A minibinder against maleylacetoacetate isomerase

The target is maleylacetoacetate isomerase, with the sequence MRTSFACLMKPVLHGYFRSSCSWRVRIAFALKGIEYDQVPVNLVKDGGQQLTDQYKTVNPMQQVPAVTIDGITLSQSLAIIQYIDETRPRPPLIPADLQQRAQVRMISDLIASGIQPLQNLYVLQKVGEEKLQWAQHFINKGFKALESILKQTSGTYCVGNEISMADICLVPQVYNAERYKVDLDQYPTIKQINQTLMELEAFKVSHPSCQPDTPDDLRS

The starting binder has the sequence RYERFLSEEDIFYLEIDLFDILNSDYSDEKKIEKIFRYLKRFFDDYGINPSDEDIEEIAEYLLEKNR

The predicted pose of the binder on its target:
Amino acid sequence: MRTSFACLMKPVLHGYFRSSCSWRVRIAFALKGIEYDQVPVNLVKDGGQQLTDQYKTVNPMQQVPAVTIDGITLSQSLAIIQYIDETRPRPPLIPADLQQRAQVRMISDLIASGIQPLQNLYVLQKVGEEKLQWAQHFINKGFKALESILKQTSGTYCVGNEISMADICLVPQVYNAERYKVDLDQYPTIKQINQTLMELEAFKVSHPSCQPDTPDDLRS
Amino acid sequence: RYERFLSEEDIFYLEIDLFDILNSDYSDEKKIEKIFRYLKRFFDDYGINPSDEDIEEIAEYLLEKNR
């Protein structure tokens, strides 16, 4: 059996070490044991390297992440993760049980659509002087709902006892919450699941502090 | 004081960028060293060149503020 040359090439992640959405994709690759190359797109340097005409050909939204995999280029972290899960099915990131499957998608969408975008740099710049209160407000609003949901769905992880796309979304969002000084003691289920996940190798090796494009002064 | 070089908005983003260093298990000396290197690169990127003494004072301020 022969695979095409495109199938033998390592996936390429166009990302930024500090990007929450890029981190989700790195976690997915790590959980799958997939080796990949990273092409840095520095969102700060040179006025934002994502804003070049060259990067626009990779992703018309001029955002990270984008992944070149199997001869195609995909954007949107949840779409990328689901493609990875469907084409490299072991270990699964989305459960087979239809109710748990719906719960994983619900939690993932709550974070990826309902919480994280409100802390994007371009949003905070539009908000101006109230940007800290804005970020804290919407993270707390989302975490209150998420805490209630997780009380019903969680076991060891967000949904039951198997790691899923929901956990992949949770960890970068908790990291952001901490950077915006949100008090996680209000959300003990979120806090505990995050602590458990951060002990796992996949979440350690994908961390923003140790990526190829992490500046030396920011490595920990 | 940091006000010669940094706005309150600058402090906000610096604290976000330095989160891992500030909350690490490093000694205060090591944290100051890493914050100093980060600030030197930060100011250089903006074309501002504070003295090393000024940068160290700012690093100490950021560390103390975030204890």
């Amino acid at each position: 059996m022969r695979t095409s040359f495109a199938c033998l090439m390592k996936p390429v992640l166009h990302g930024y070490f500090r990007s929450s959405c890029s981190w989700r994709v790195r976690i997915a690759f790590a959980l799958k044991g997939i080796e990949y190359d990273q092409v840095p797109v520095n969102l700060v340097k040179d006025g934002g390297q994502q804003l070049t005409d060259q990067y626009k050909t990779v992703n018309p939204m001029q955002q990270v992440p984008a992944v070149t995999i199997d001869g195609i280029t995909l954007s949107q972290s949840l779409a990328i993760i689901q493609y990875i899960d469907e084409t490299r099915p072991r270990p699964p990131l989305i459960p087979a049980d239809l109710q748990q499957r719906a719960q994983v998608r619900m939690i993932s969408d709550l974070i990826a659509s309902g919480i994280q975008p409100l802390q994007n740099l371009y949003v905070l710049q539009k908000v101006g002087e109230e940007k800290l209160q804005w970020a804290q407000h919407f993270i707390n609003k989302g975490f209150k709902a998420l805490e209630s949901i997780l009380k019903q769905t969680s076991g060891t992880y967000c949904v039951g006892n198997e790691i899923s796309m929901a956990d992949i979304c949770l960890v970068p969002q908790v990291y952001n919450a901490e950077r915006y000084k949100v008090d996680l003691d209000q959300y003990p289920t979120i806090k505990q699941i995050n602590q458990t996940l951060m002990e796992l190798e996949a979440f350690k090796v994908s961390h923003p502090s140790c990526q190829p494009d992490t500046p030396d002064d920011l490595r920990s | 004081r940091y006000e010669r070089f940094l706005s309150e908005e600058d402090i906000f983003y610096l604290e976000i960028d330095l989160f891992d260093i500030l909350n690490s298990d490093y000694s205060d000396e090591k944290k100051i060293e890493k914050i100093f290197r980060y600030l030197k690169r930060f100011f250089d990127d903006y074309g501002i060149n504070p003295s090393d003494e000024d940068i160290e004072e700012i690093a100490e301020y950021l560390l103390e503020k975030n204890r």

All structures and effects on binding described here are a model's predictions, and none has been measured.

The first mutant has glutamate in place of Lys34, in the binder's second helix. Its predicted effect is to reduce binding relative to the parent, the best design so far and at this point the starting one. Lys34 hydrogen-bonds to the backbone of target Arg219, whereas the mutant has no reliable placement on the target. Glutamate cannot donate such a bond, and its charge probably sits badly near the target's Asp216 and Asp217.

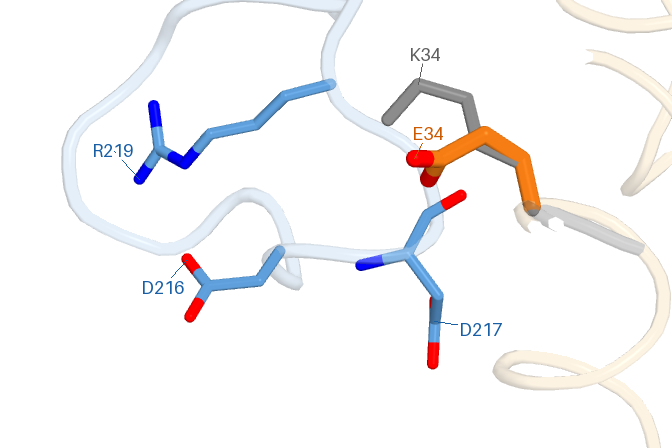
Glutamate (orange) in place of Lys34 (gray), laid onto the parent's pose, with target Asp216, Asp217 and Arg219 in blue. Throughout, dashed lines are the polar contacts of just the one model drawn; only those that persist from model to model count as bonds in the text.

With tyrosine in place of Arg41, in the same helix, the binder is predicted to perform worse than the parent. The arginine rests against target Pro215 and forms a salt bridge with Asp217. Tyrosine offers a packing surface but no positive charge, which may be why the model no longer settles on a binding mode.

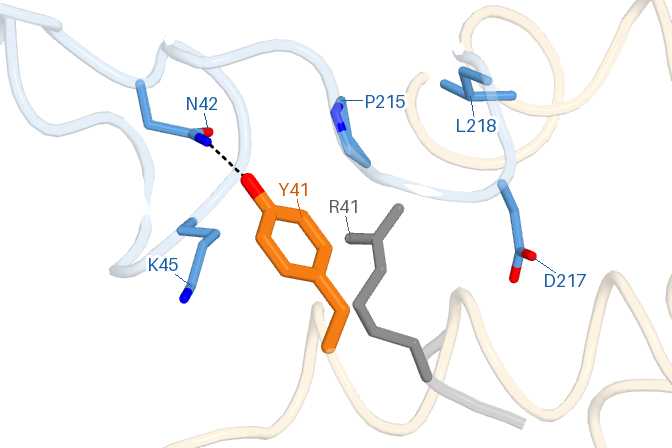
Tyrosine in place of Arg41, with target Pro215, Asp217 and Leu218.

Valine in place of Asp17, in the first helix, is a predicted loss for binding. Asp17 pairs with the target's Arg18 and Arg179 and makes a backbone hydrogen bond with Arg18. The mutant's position on the target is uncertain. A branched, nonpolar side chain is plausibly a poor neighbor for these charged groups.

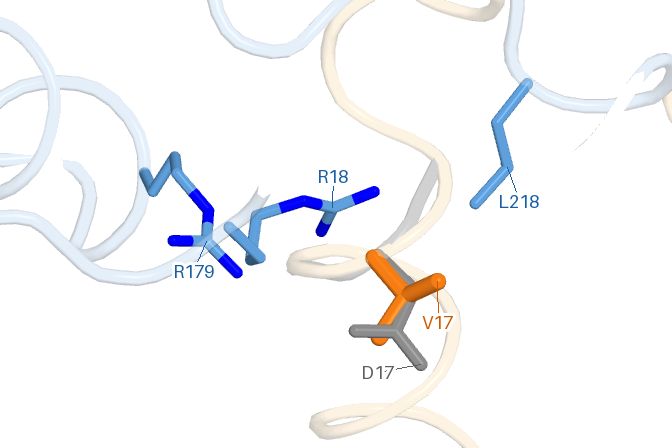
Valine in place of Asp17, laid onto the parent's pose, with target Arg18 and Arg179.

Arginine in place of Phe19, also in the first helix, is expected to weaken binding. The phenyl ring lies against target Tyr175, Glu178 and Arg179, and without it no convincing complex emerges. Although arginine could in principle pair with Glu178, it likely sacrifices the ring's packing and brings positive charge close to Arg179.

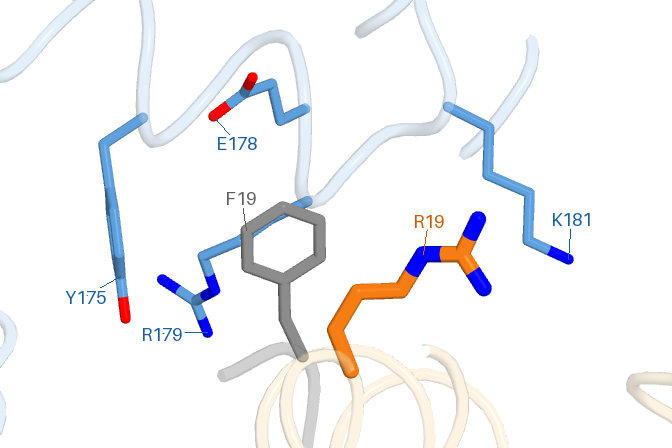
Arginine in place of Phe19, with target Tyr175, Glu178 and Arg179.

The mutant with isoleucine in place of Tyr38 fares worse than the parent in the model. From the second helix, the tyrosine covers target Asp217 and Leu218, while the isoleucine mutant cannot be placed with confidence. Hydrophobicity alone seems insufficient here, perhaps because the shorter side chain lacks the ring's reach and flat face.

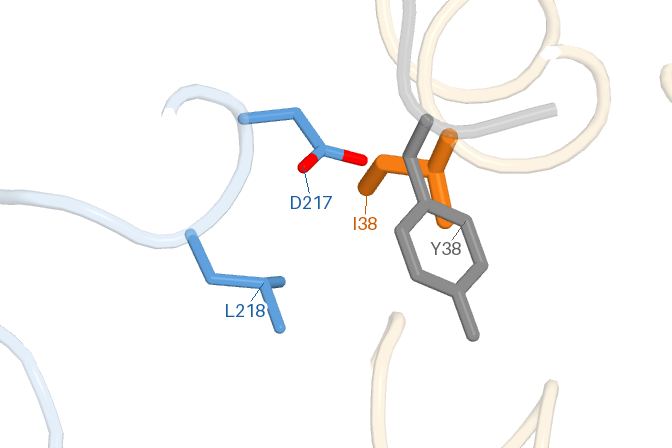
Isoleucine in place of Tyr38, with target Asp217 and Leu218.

Arginine in place of Glu9 and glutamine in place of Leu18, both in the first helix, together make a predicted loss. In the parent, Glu9 lies against target Lys131 and forms a salt bridge with it, while Leu18 only grazes target Leu218. The double mutant has no well-defined pose. Reversing the charge beside Lys131 could be responsible, but so could making a hydrophobic helix position polar.

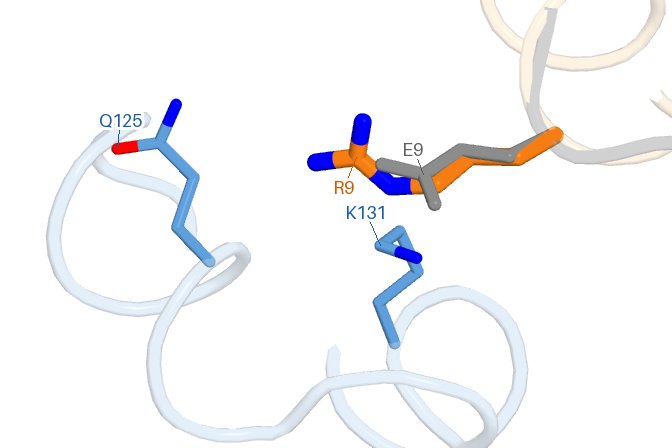
Arginine in place of Glu9, laid onto the parent's pose, with target Gln125 and Lys131.

The computed effect of glutamine in place of Ile16 is weaker binding. This first-helix residue packs against target Arg179 and Tyr180 and makes a backbone hydrogen bond with Arg179. With glutamine the docking becomes doubtful, which suggests that the aromatic ring and the arginine's aliphatic stem prefer a nonpolar partner.

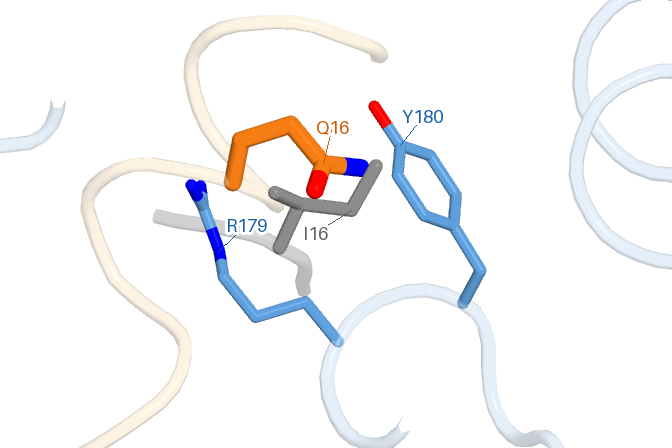
Glutamine in place of Ile16, with target Arg179 and Tyr180.

With alanine in place of Asn66, at the end of the third helix, predicted binding is on par with the parent's. The asparagine just brushes target Lys181, and alanine makes no lasting contact. Elsewhere, the salt bridge from binder Glu9 to Lys131 disappears, as does the packing of binder Ile21 on Leu218 and Tyr26 on Ser220, with little apparent cost. The substitution is not kept.

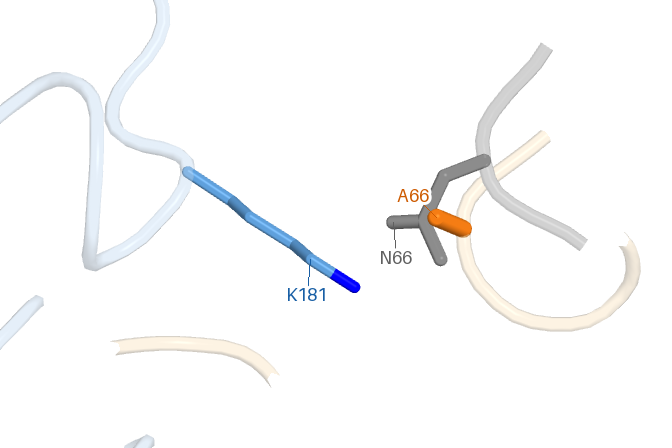
Alanine in place of Asn66, with target Lys181.

Leucine in place of Ile21, late in the first helix, is neutral for predicted binding. Isoleucine packs against target Leu218, whereas leucine makes only glancing contact with Asp217, and the hydrogen bond from binder Lys34 to Arg219 is lost. The position appears to accept a hydrophobic residue of the same size. The parent is unchanged.

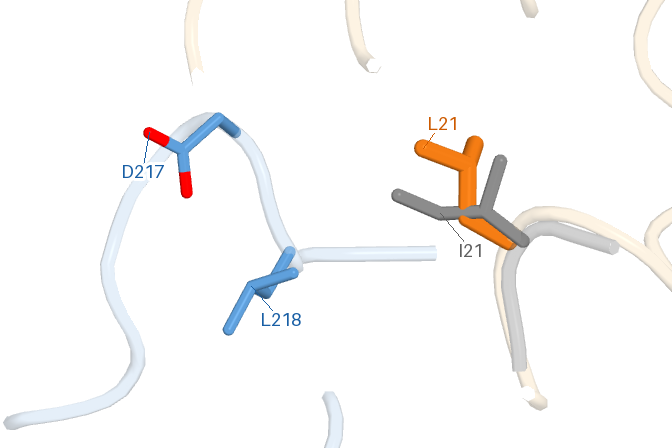
Leucine in place of Ile21, with target Asp217 and Leu218.

Aspartate in place of Glu9, combined with arginine in place of Lys34, improves predicted binding greatly. Asp9 keeps the salt bridge to target Lys131, though it no longer packs against that residue. Arg34 hydrogen-bonds to the backbone of target Asp217 as well as that of Arg219, a span suited to its broad guanidinium group. Binder Ile21 and Tyr26 give up their packing on Leu218 and Ser220. The added backbone bonding is an attractive explanation, but neither substitution is tested alone. This mutant becomes the parent.

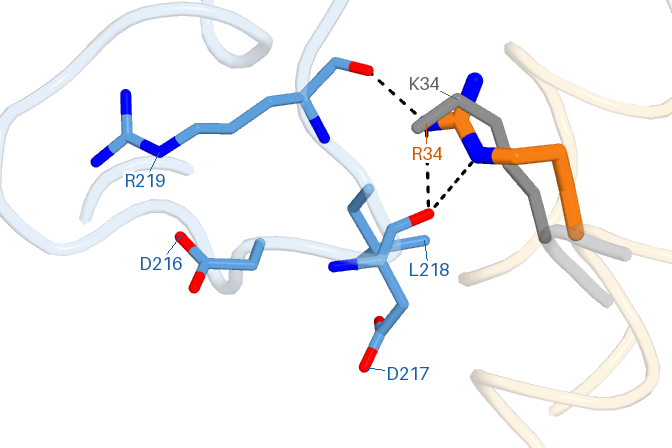
Arginine in place of Lys34, with target Asp216, Asp217, Leu218 and Arg219.

A mutant with tyrosine in place of Phe19 and arginine in place of Ile21 is predicted to perform far worse than this parent. Phe19 lies against target Tyr175, Glu178 and Arg179, while Ile21 now only skims Asp217 and Leu218. No dependable pose remains after the change. The added hydroxyl may crowd the ring's site, or the long, charged arginine may fit poorly, and the two effects cannot be separated.

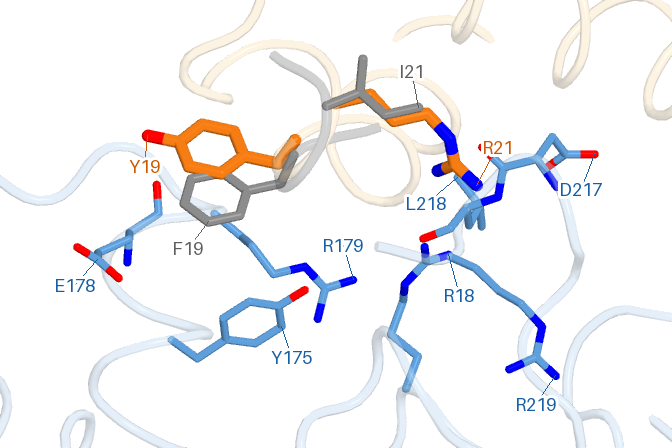
Tyrosine in place of Phe19 and arginine in place of Ile21, laid onto the parent's pose, with target Tyr175, Glu178, Arg179, Asp217 and Leu218.

Tryptophan in place of Ile21 is a large predicted loss. The isoleucine has little contact with target Asp217 and Leu218 to lose, yet the mutant's placement becomes uncertain. Since leucine is tolerated, the likely problem is bulk. A lightly touching residue does not necessarily have room to grow.

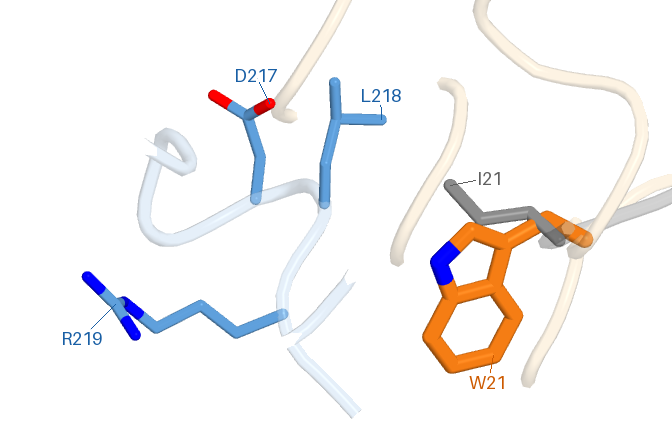
Tryptophan in place of Ile21, laid onto the parent's pose, with target Asp217, Leu218 and Arg219.

Leucine in place of Ile16 is expected to strengthen binding. Like isoleucine, it packs against target Arg179 and Tyr180 and makes the backbone hydrogen bond with Arg179, so the contacts do not explain the gain. Leucine preserves the nonpolar character that glutamine lacks, and may fit more closely or favor the helix more than its β-branched isomer. The substitution is carried forward.

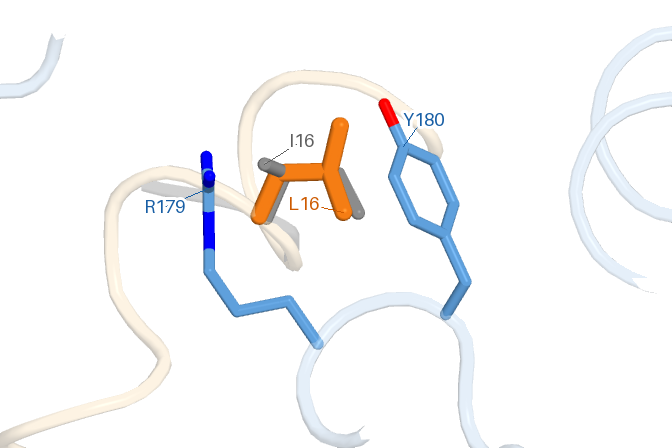
Leucine in place of Ile16, with target Arg179 and Tyr180.

With serine in place of Asp17, the binder performs about as well as the parent in the model. In this parent, Asp17 both packs against target Arg18 and forms a salt bridge with it. Serine retains only the backbone hydrogen bond to that residue. Taken with the valine mutant, this suggests that a small polar side chain matters more than the charge itself. Aspartate stays.

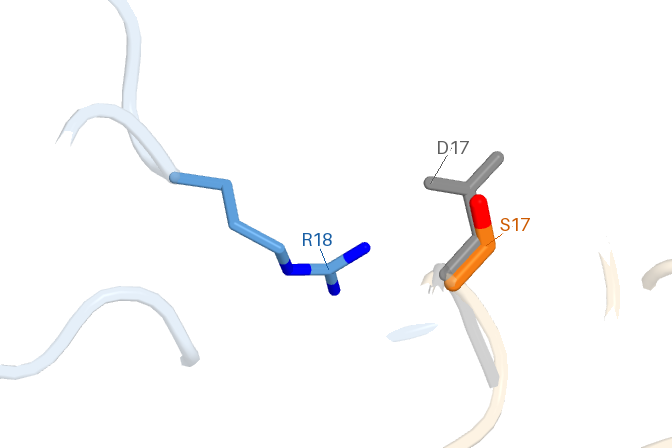
Serine in place of Asp17, with target Arg18.

Leucine in place of Tyr13 together with alanine in place of Arg34 is a heavy loss for predicted binding. Tyr13, in the first helix, packs against target Leu121 and Lys131, while leucine scarcely reaches Leu121. Alanine gives up the hydrogen bonds to the backbone of Asp217 and Arg219 and merely brushes Asp217, and binder Arg37 loses its packing on that aspartate. Separate parts of the interface are thinned at once, so the cost of each is unknown.

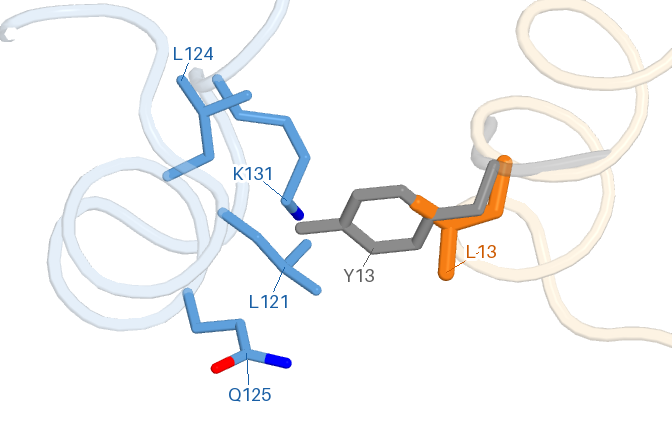
Leucine in place of Tyr13, with target Leu121, Leu124, Gln125 and Lys131.

Arginine in place of Leu16, paired with methionine in place of Arg41, sharply reduces predicted binding. Arg16 keeps the backbone hydrogen bond with target Arg179 and the packing on Tyr180, and adds a hydrogen bond to Tyr180, but it trades packing on Arg179 for a close approach of like charges. Met41 holds neither Pro215 nor Asp217, although binder Arg37 now forms a salt bridge with Asp217. Either substitution could be costly, in keeping with the earlier single mutants at these positions.

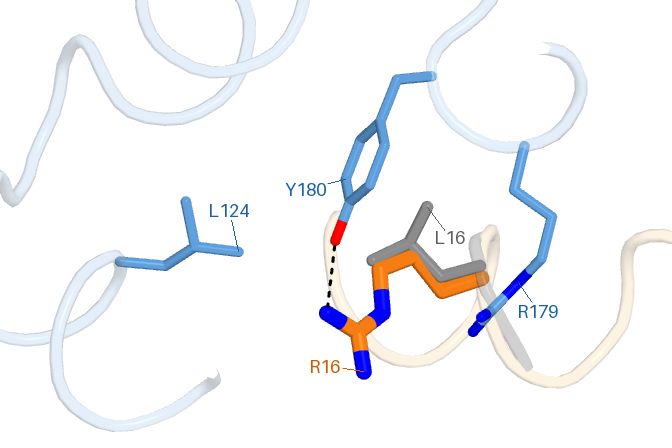
Arginine in place of Leu16, with target Leu124, Arg179 and Tyr180.

The mutant with asparagine in place of Asp9 and leucine in place of Lys65 is computed to perform far worse than the parent. Asn9 exchanges the salt bridge for hydrogen bonds to target Lys131 and the backbone of Leu121. Leu65, in the third helix, removes a like-charge encounter with target Lys181 but finds no stable partner.

The binder also shifts on the target. Its Glu8 takes up a salt bridge with Lys131, and Tyr13 leaves Lys131 to pack against Arg179 and hydrogen-bond to Tyr180. Phe12 loses contact with target Leu124, and Leu16 loses its backbone bond with Arg179. The charge on Asp9 may help hold the first helix in register, though a role for Lys65 cannot be excluded.

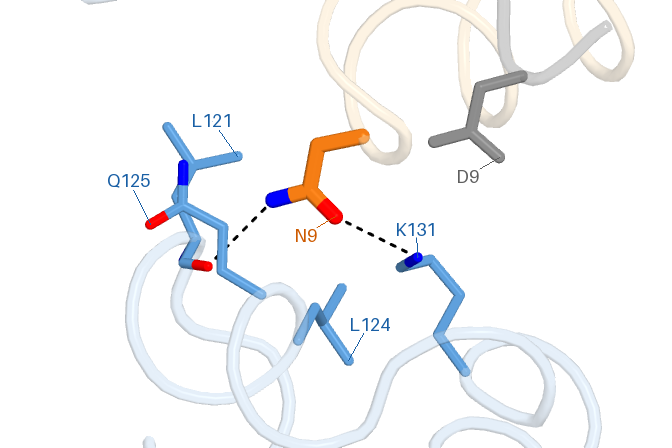
Asparagine in place of Asp9, with the parent laid onto the mutant's pose, beside target Leu121, Gln125 and Lys131.

Isoleucine in place of Leu14, in the first helix, is a predicted gain. Neither residue makes sustained contact with the target, and the mutant loses the packing of binder Phe12 on Leu124 and a hydrogen bond from binder Asn66 to Lys181. The contacts therefore offer no explanation, though altered packing within the binder is possible. The substitution is kept.

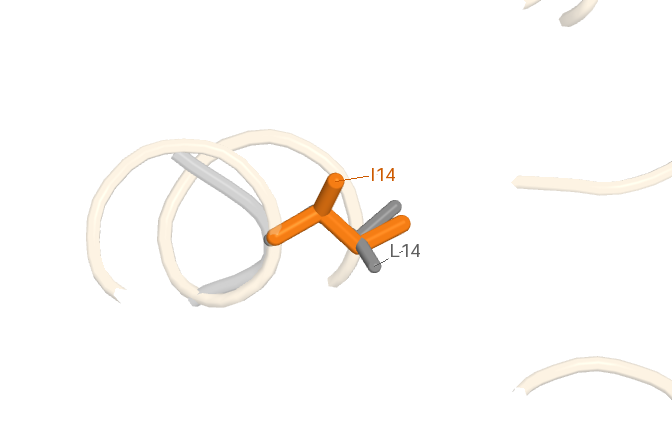
Isoleucine in place of Leu14, with no target residue near enough to be drawn.

This mutant is the best design overall, with a confidently modelled interface and predicted binding far better than at the start. It carries aspartate in place of Glu9, isoleucine in place of Leu14, leucine in place of Ile16 and arginine in place of Lys34.

Its sequence is RYERFLSEDDIFYIELDLFDILNSDYSDEKKIERIFRYLKRFFDDYGINPSDEDIEEIAEYLLEKNR

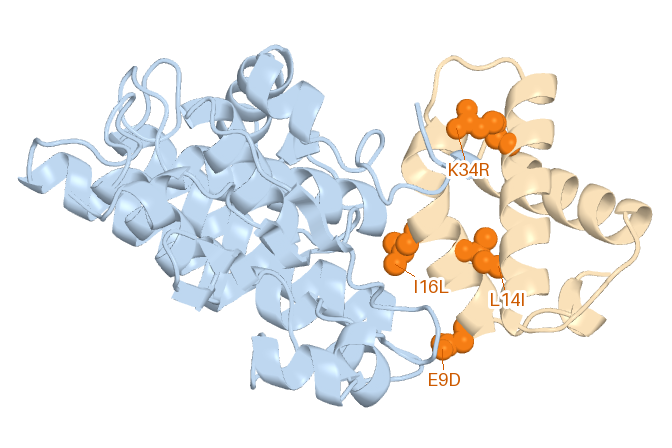
The final complex, with the target pale blue, the binder pale orange and the side chains that differ from the start as orange spheres.

The predictions favor a first helix that combines nonpolar packing with well-placed polar groups. An acidic residue at binder position 9 meets target Lys131. Aromatic rings at 12 and 13 lie against the same lysine, with Phe12, never varied, also reaching Leu132 and Tyr180, and Tyr13 reaching Leu121. Position 16 does best with leucine against Arg179 and Tyr180, and position 19 with phenylalanine against Tyr175, Glu178 and Arg179. Aspartate or serine serves at 17, beside target Arg18, while Asp20, also unvaried, hydrogen-bonds to Tyr175.

From the second helix, the predictions favor basic and aromatic side chains around target Asp217. Arg34 bonds to the target's backbone, Arg37 and Tyr38 supply packing, and Arg41 provides a salt bridge. Away from the interface, isoleucine is preferred to leucine at 14.

The substitutions to avoid, on the model's evidence, are glutamine at 16, valine at 17, arginine at 19, tryptophan at 21, glutamate at 34, isoleucine at 38 and tyrosine at 41. Removing or reversing the charge at 9 is also suspect, although it is tested only alongside other changes. Every predicted gain comes from conservative substitutions that keep a residue's charge or nonpolar character while adjusting its shape.